User: The target is a Uma2 family endonuclease from a Nitrospirota bacterium: MIISTACYIGKVFISPIDVLLDSHTVVQPDIIFISKNNLSIITEKNIQGNPNLTIEILSPGTIQKDRIVKMKTYAKHGIKHLWLIDPENQTLESFELDRKKTCRLVSGIAGEEEFKPSLFPNLTIPLKKLWG

The starting binder is a 70-residue minibinder: QSVEEALEELRKYLEGGREGLQLEFDFKTEEELFEVFLLAIEVMIEYKRRKRRRRRRRRRRRRRRRRRRR

Computed backbone of the complex, before any changes:
Amino acid sequence: MIISTACYIGKVFISPIDVLLDSHTVVQPDIIFISKNNLSIITEKNIQGNPNLTIEILSPGTIQKDRIVKMKTYAKHGIKHLWLIDPENQTLESFELDRKKTCRLVSGIAGEEEFKPSLFPNLTIPLKKLWG
Amino acid sequence: QSVEEALEELRKYLEGGREGLQLEFDFKTEEELFEVFLLAIEVMIEYKRRKRRRRRRRRRRRRRRRRRRR
């Protein structure tokens, strides 16, 4: 008998979804990933806690101030991974939270380049597939 | 082909549903994660493009885009 071992990795949620980062802070990220070791934050109604990854897809007209506010909010609450995807400029920026709770840019990928996220080290995302 | 079916289901929800439905995907392998993750991102990009086009059409009467948006 050959037993295939498949590892359960986690769950991805797509907006709309409310993520309660604390009793006074609610956000609606576009996409979130929650690892198998963090599934306890999922409730019947919403997410109560910190997803492992948030993904924000920028719209035309998104101003720099709004991006900075989101980045600071996610960093303050300990969300370790953030991807900002800008379809208009065909870029992806990957940020990671450092030990000082500062969100640091670790990858800026553009056009047809490949993205290799640290959170999923065996994953390679060809950005060309994102721009349609 | 399951990726294509998931894309059609998500497009149906986005086109027919006004508020969008919460969708979740379970992943057992990194290959599954890659395909569904890429699909989820592509669908959300298209959803925001359609939402923006609807708002612009109502305000500015624009009906055309210059690029291959589907």

Where do they meet?

Expert: Binder residues 23 to 27 form a strand that pairs with the target strand from I9 to I14. The binder's second helix covers a hydrophobic patch including target I55, W83, F120 and L130. Every structure and outcome here is computed, so it is plausible but untested by experiment.

User: What does the swap K28→N do?

Expert: Predicted affinity hardly moves, so the starting design remains the parent sequence. This binder loop residue loses its backbone hydrogen bond to target C7, and strand bonds to target I9, V12 and I14 also disappear. The contacts don't explain why that costs so little.

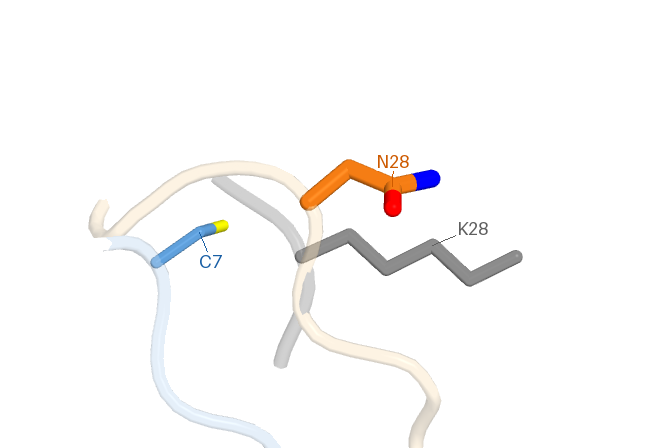
K28→N near target C7, with the old binder laid onto the new pose, the old side chain gray, the new one orange and the target blue. The close-ups each come from a single predicted structure, whose polar contacts are dashed; some don't hold up in repeat predictions, and the text doesn't count them.

User: And G20→D/L33→I?

Expert: The calculation has no preference, and the candidate is set aside. In the binder loop, D20 gives up glycine's faint contact with target P16. In the helix, I33 stays hydrophobic, keeping target F120 and adding I9.

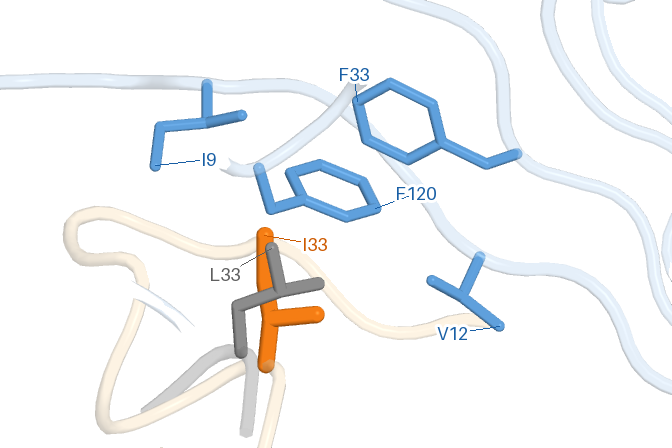
L33→I with target I9, V12, F33 and F120.

User: What about E30→I?

Expert: It leaves predicted affinity about level and isn't kept. This helix position trades a hydrogen bond to target N122 and contact with I9 for nonpolar contact with L123, while still resting against N122.

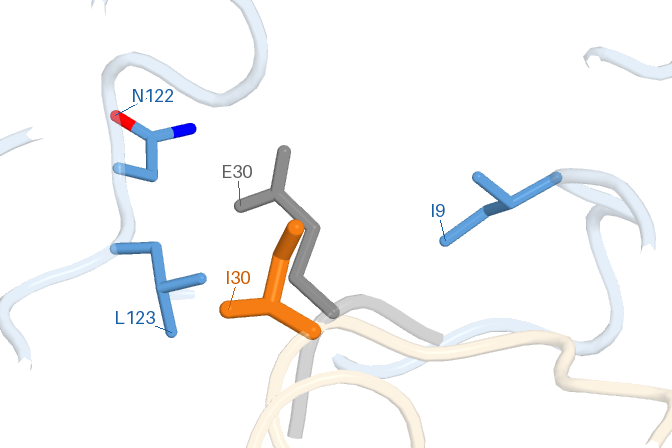
E30→I with target I9, N122 and L123.

User: How does Q22→N/M44→Q fare?

Expert: It is neither favored nor disfavored by the calculation, so the parent sequence stands. Binder Q44 keeps methionine's contacts with target I14 and I57, and its amide hydrogen-bonds to the backbone of S15 and D30. The shorter binder N22 loses target F13 and I17, so the swaps may offset each other.

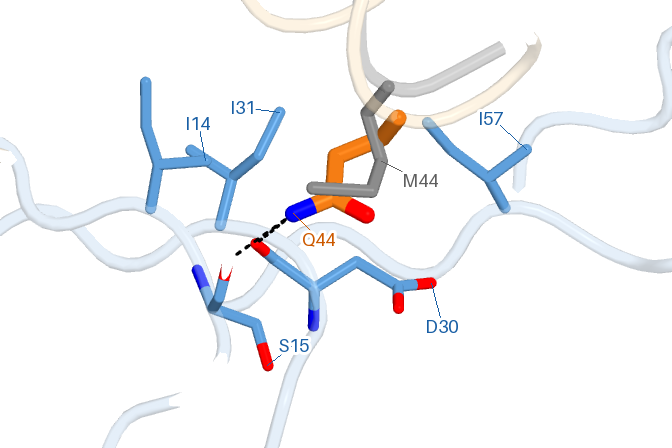
M44→Q with target I14, S15, D30, I31 and I57.

User: What happens with Q22→R/F27→I?

Expert: Predicted affinity is far higher, and this candidate becomes the parent sequence. Binder I27 keeps the backbone bonds to target I9 and G10 and now nestles against both, as well as V12. Its β-branched side chain suits a strand and may fit better than a ring. In the loop, binder R22 meets target P16 instead of F13 and I17, while binder V36 and A40 gain target V12 and I31, respectively. Neither swap can take the credit alone.

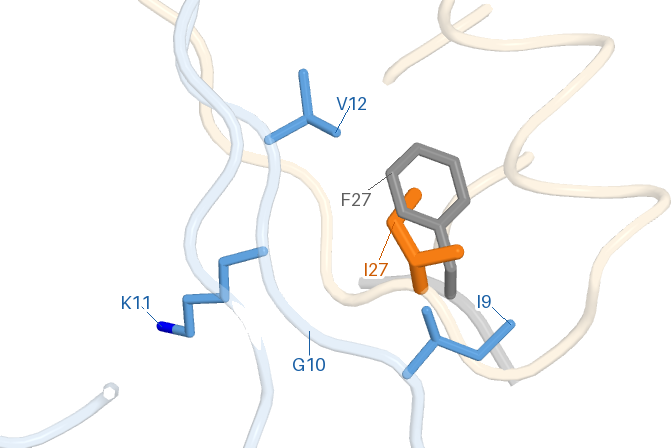
F27→I with target I9, G10, K11 and V12.

User: And F37→L?

Expert: The calculation finds little difference, and F37 stays. From the binder helix, its ring reaches target V12, I55, W83, F120 and L123. Leucine retains only W83 and F120, yet a smaller hydrophobic group apparently suffices.

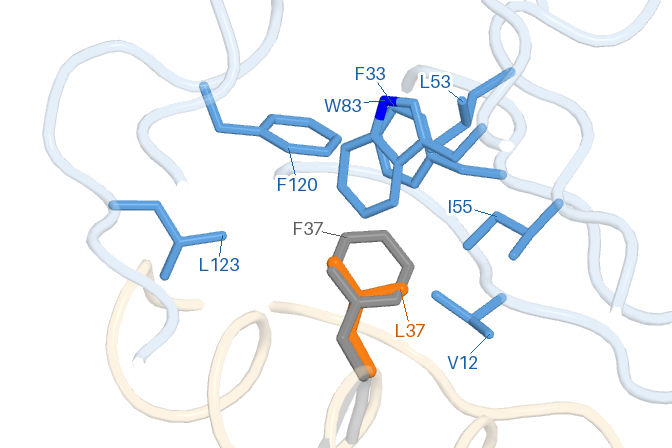
F37→L amid target V12, I55, W83, F120 and L123.

User: What about L21→F/I27→M?

Expert: This pair is disfavored by the calculation and dropped. Binder F21 loses the loop's light contact with target I14, S15 and P16. Binder M27 preserves the backbone bonds but leans on target K11 instead of I9. Flexible methionine may suit the strand less well, though either swap could be responsible.

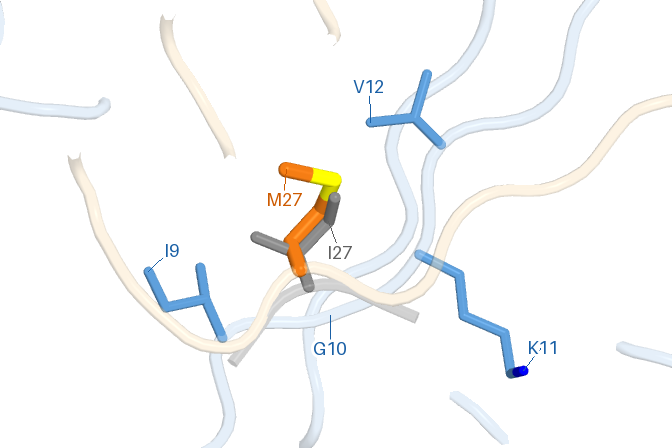
I27→M with target I9, G10, K11 and V12.

User: What does F25→V do?

Expert: It gives higher predicted affinity and joins the parent sequence. Valine keeps the strand's backbone bond to target V12 but loses the ring's contacts with V12 and I14. Meanwhile, binder E24, E30 and F37 gain contact with target K11, I9 and L53, respectively. A compact strand-forming residue may let its neighbors settle closer.

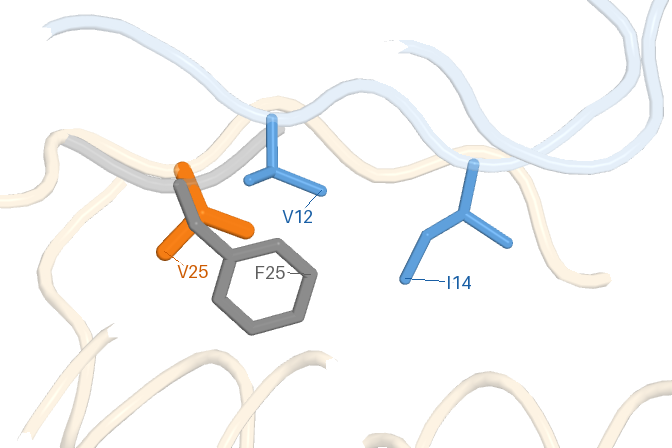
F25→V with target V12 and I14.

User: And E19→T?

Expert: Predicted affinity is essentially unchanged, so E19 remains. Neither side chain at this binder loop position holds on to the target, which may be why removing the charge matters little.

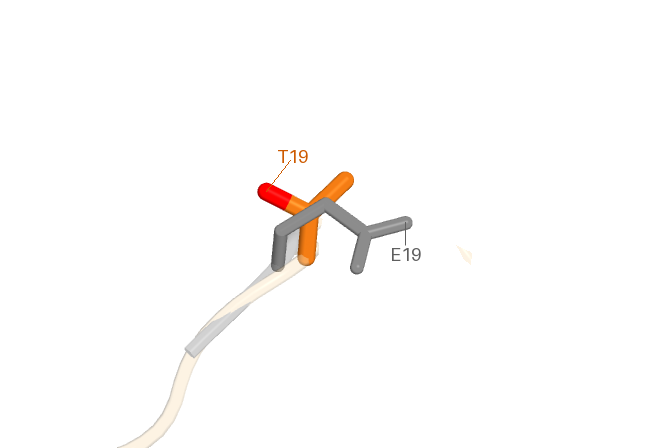
E19→T, with no target residue close enough to draw.

User: How about T29→S/F37→L?

Expert: The candidate ties in the calculation and isn't adopted. Binder S29, like threonine, only grazes target C7 and I9 from the loop. Binder L37 keeps target V12 and W83 but loses I31, L53, I55 and F120, again suggesting some tolerance in size.

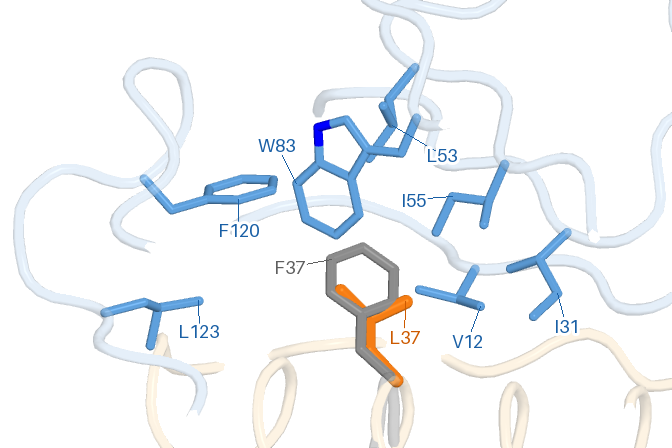
F37→L amid target V12, I31, L53, I55, W83 and F120.

User: What does K28→N do on the current parent sequence?

Expert: Predicted affinity again holds steady, and K28 stays. This time asparagine gains the backbone bond to target C7, where lysine only brushes the target. That bond seems to decide little.

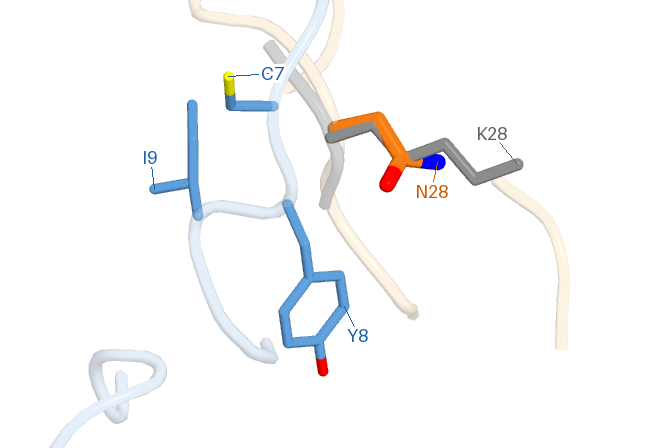
K28→N with target C7, Y8 and I9.

User: And L23→T/K28→N?

Expert: The calculation is indifferent, so neither is carried forward. In the binder strand, T23 preserves leucine's backbone bond and contact with target I14 despite being smaller and more polar. Binder N28 again bonds to target C7.

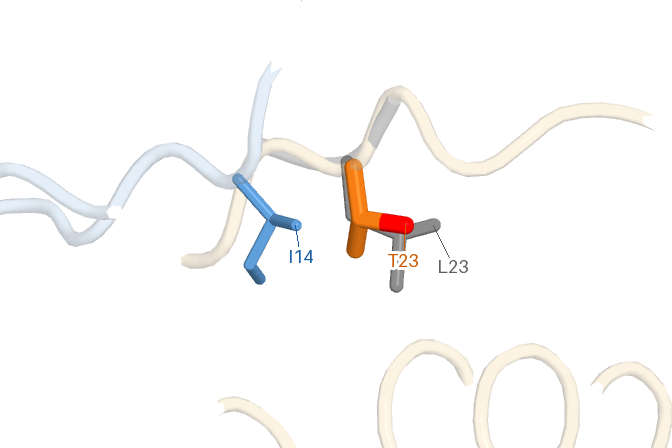
L23→T beside target I14.

User: What about E24→Y/A40→W?

Expert: Predicted affinity is lower, and the parent sequence stands. Binder Y24 still lies against target K11 and F13 but cannot form the salt bridge to K11. In the helix, bulky W40 keeps target I14 and exchanges I31 for V12 and F13, while binder R22 loses target S15 and P16. Lost charge pairing, crowding or both could explain it.

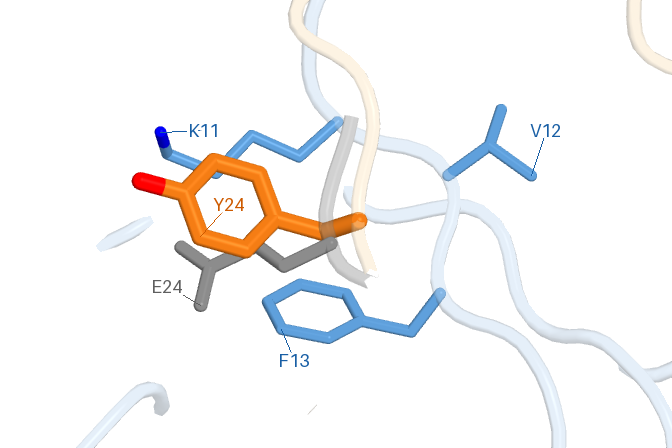
E24→Y with target K11, V12 and F13.

User: How does L10→R fare?

Expert: The calculation disfavors it, so L10 is retained. Leucine reaches from the binder's first helix to target I14, whereas arginine finds no lasting contact, and binder R22 loses its backbone bond to target S15. A charged side chain probably suits this nonpolar spot poorly.

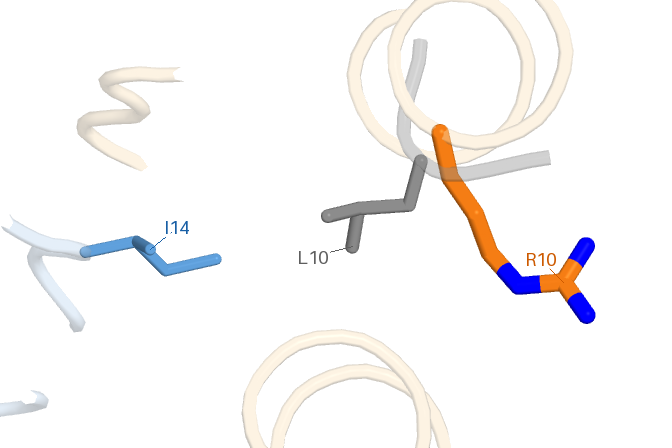
L10→R near target I14.

User: And L21→K/V36→K?

Expert: This candidate has lower predicted affinity and is dropped. Binder K21 loses the loop's slight contact with target I14 and S15, and K36 loses the helix's contact with target V12. Binder L10 also leaves target I14. Placing charge beside these hydrophobic residues is a likely cost, but the swaps aren't separated.

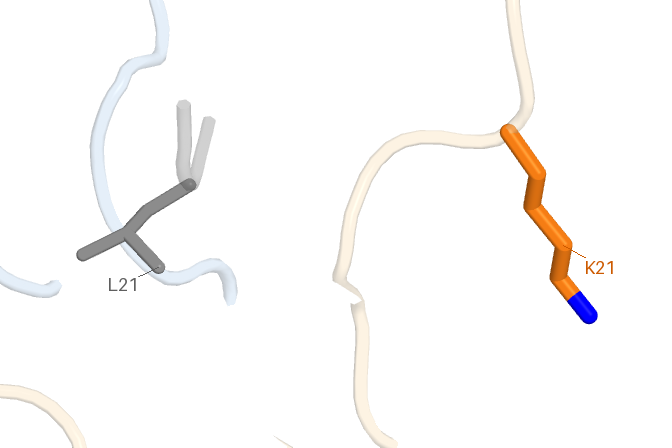
L21→K, with the old binder laid onto the new pose and no target residue close enough to draw.

User: What does E30→I do at this point?

Expert: Once more, predicted affinity is about the same, and E30 stays. Isoleucine keeps target I9 and adds N122 and L123, while binder L33 loses target F33. Extra hydrophobic contact here brings no evident benefit.

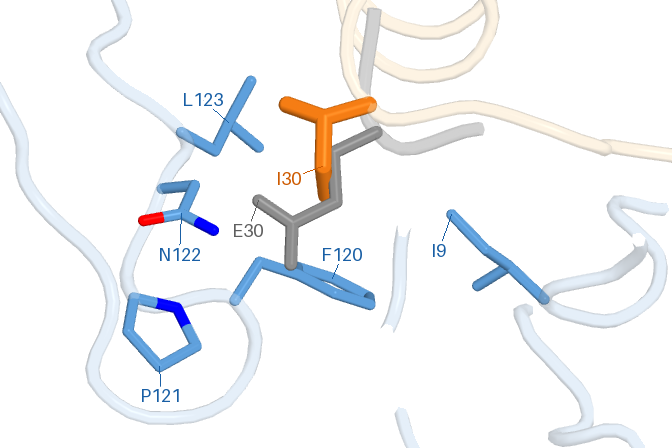
E30→I with target I9, F120, P121, N122 and L123.

User: What happens with I27→N/R49→E?

Expert: The pair is disfavored by the calculation, leaving the parent sequence as it is. In the binder strand, N27 keeps the backbone bonds to target I9 and G10 but loses isoleucine's close fit against I9, G10 and V12. In the helix, binder E49 gives up arginine's glancing contact with target P87 and W131. A polar amide on that nonpolar stretch of the target strand is a plausible cause, though the charge reversal at 49 may contribute.

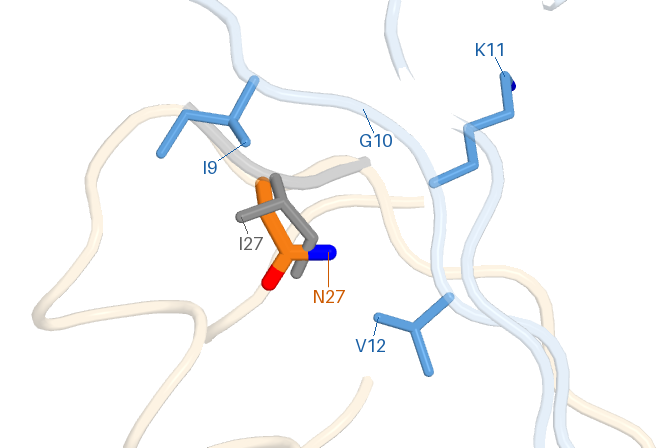
I27→N with target I9, G10, K11 and V12.

User: How about R22→Q/L33→Y?

Expert: It comes out even in the calculation and isn't kept. Binder Q22 holds target P16 but loses the backbone bond to S15. The larger binder Y33 adds target V12, W83 and L123 to F33 and F120, while binder V36 and F37 lose target V12. Tyrosine may partly just take over its neighbors' surface.

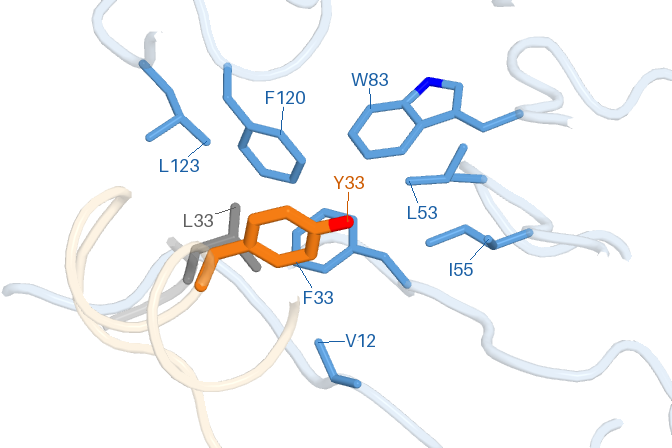
L33→Y amid target V12, F33, W83, F120 and L123.

User: And K51→R?

Expert: No real change in predicted affinity follows, so K51 remains. Both side chains are positive, and neither engages the target steadily from this part of the binder helix.

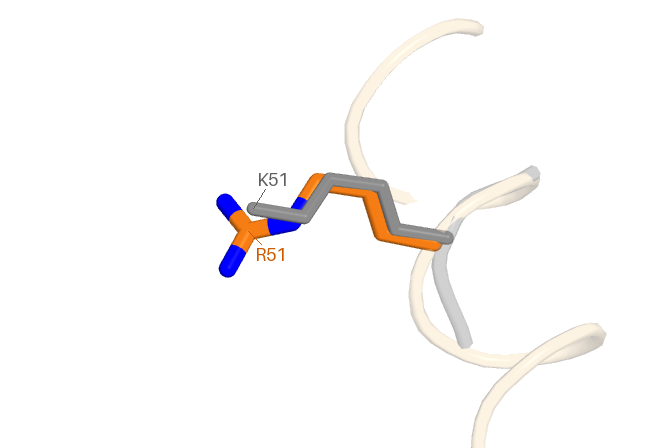
K51→R, with no target residue close enough to draw.

User: Which design comes out best overall?

Expert: The one carrying Q22→R/F25→V/F27→I, whose predicted affinity is far higher than the starting design's and whose interface is modelled with confidence. Its sequence is: QSVEEALEELRKYLEGGREGLRLEVDIKTEEELFEVFLLAIEVMIEYKRRKRRRRRRRRRRRRRRRRRRR

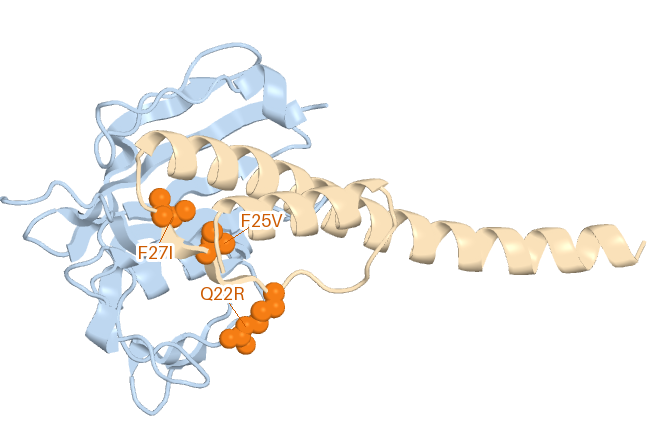
The whole final complex, with the target pale blue, the binder pale orange and the side chains that differ from the start as orange spheres.

User: What does this target want from a binder?

Expert: The predictions favor a binder strand, residues 23 to 27, whose backbone pairs with the target from I9 to I14. Compact, β-branched hydrophobic side chains appear to suit its positions 25 and 27. Valine at 25 is favored over phenylalanine on its own. The case for isoleucine at 27 rests on paired swaps: it belongs to the largest predicted gain, and both candidates that replace it are disfavored. Between them and just before, acidic binder D26 and E24 form salt bridges with target K11.

The second helix supplies the other main surface. In the model, binder L33, F34, V36, F37, L38, A40, I41, M44 and I45 form a nonpolar face over the target's hydrophobic patch, and binder K48 pairs with target D30 at its edge. Several of these positions are never varied, so their role is inferred from contacts alone. Positions 33 and 37 seem to accept largely hydrophobic side chains of different sizes, and the swaps tried at 19, 28, 30 and 51 make little predicted difference.

What the predictions disfavor is chiefly charge or polarity beside target I9, V12 and I14. Arginine at binder position 10 shows this alone, while lysines at 21 and 36 and asparagine at 27 suggest it in paired swaps. They also disfavor a bulky ring at binder position 40 combined with loss of the acid at 24.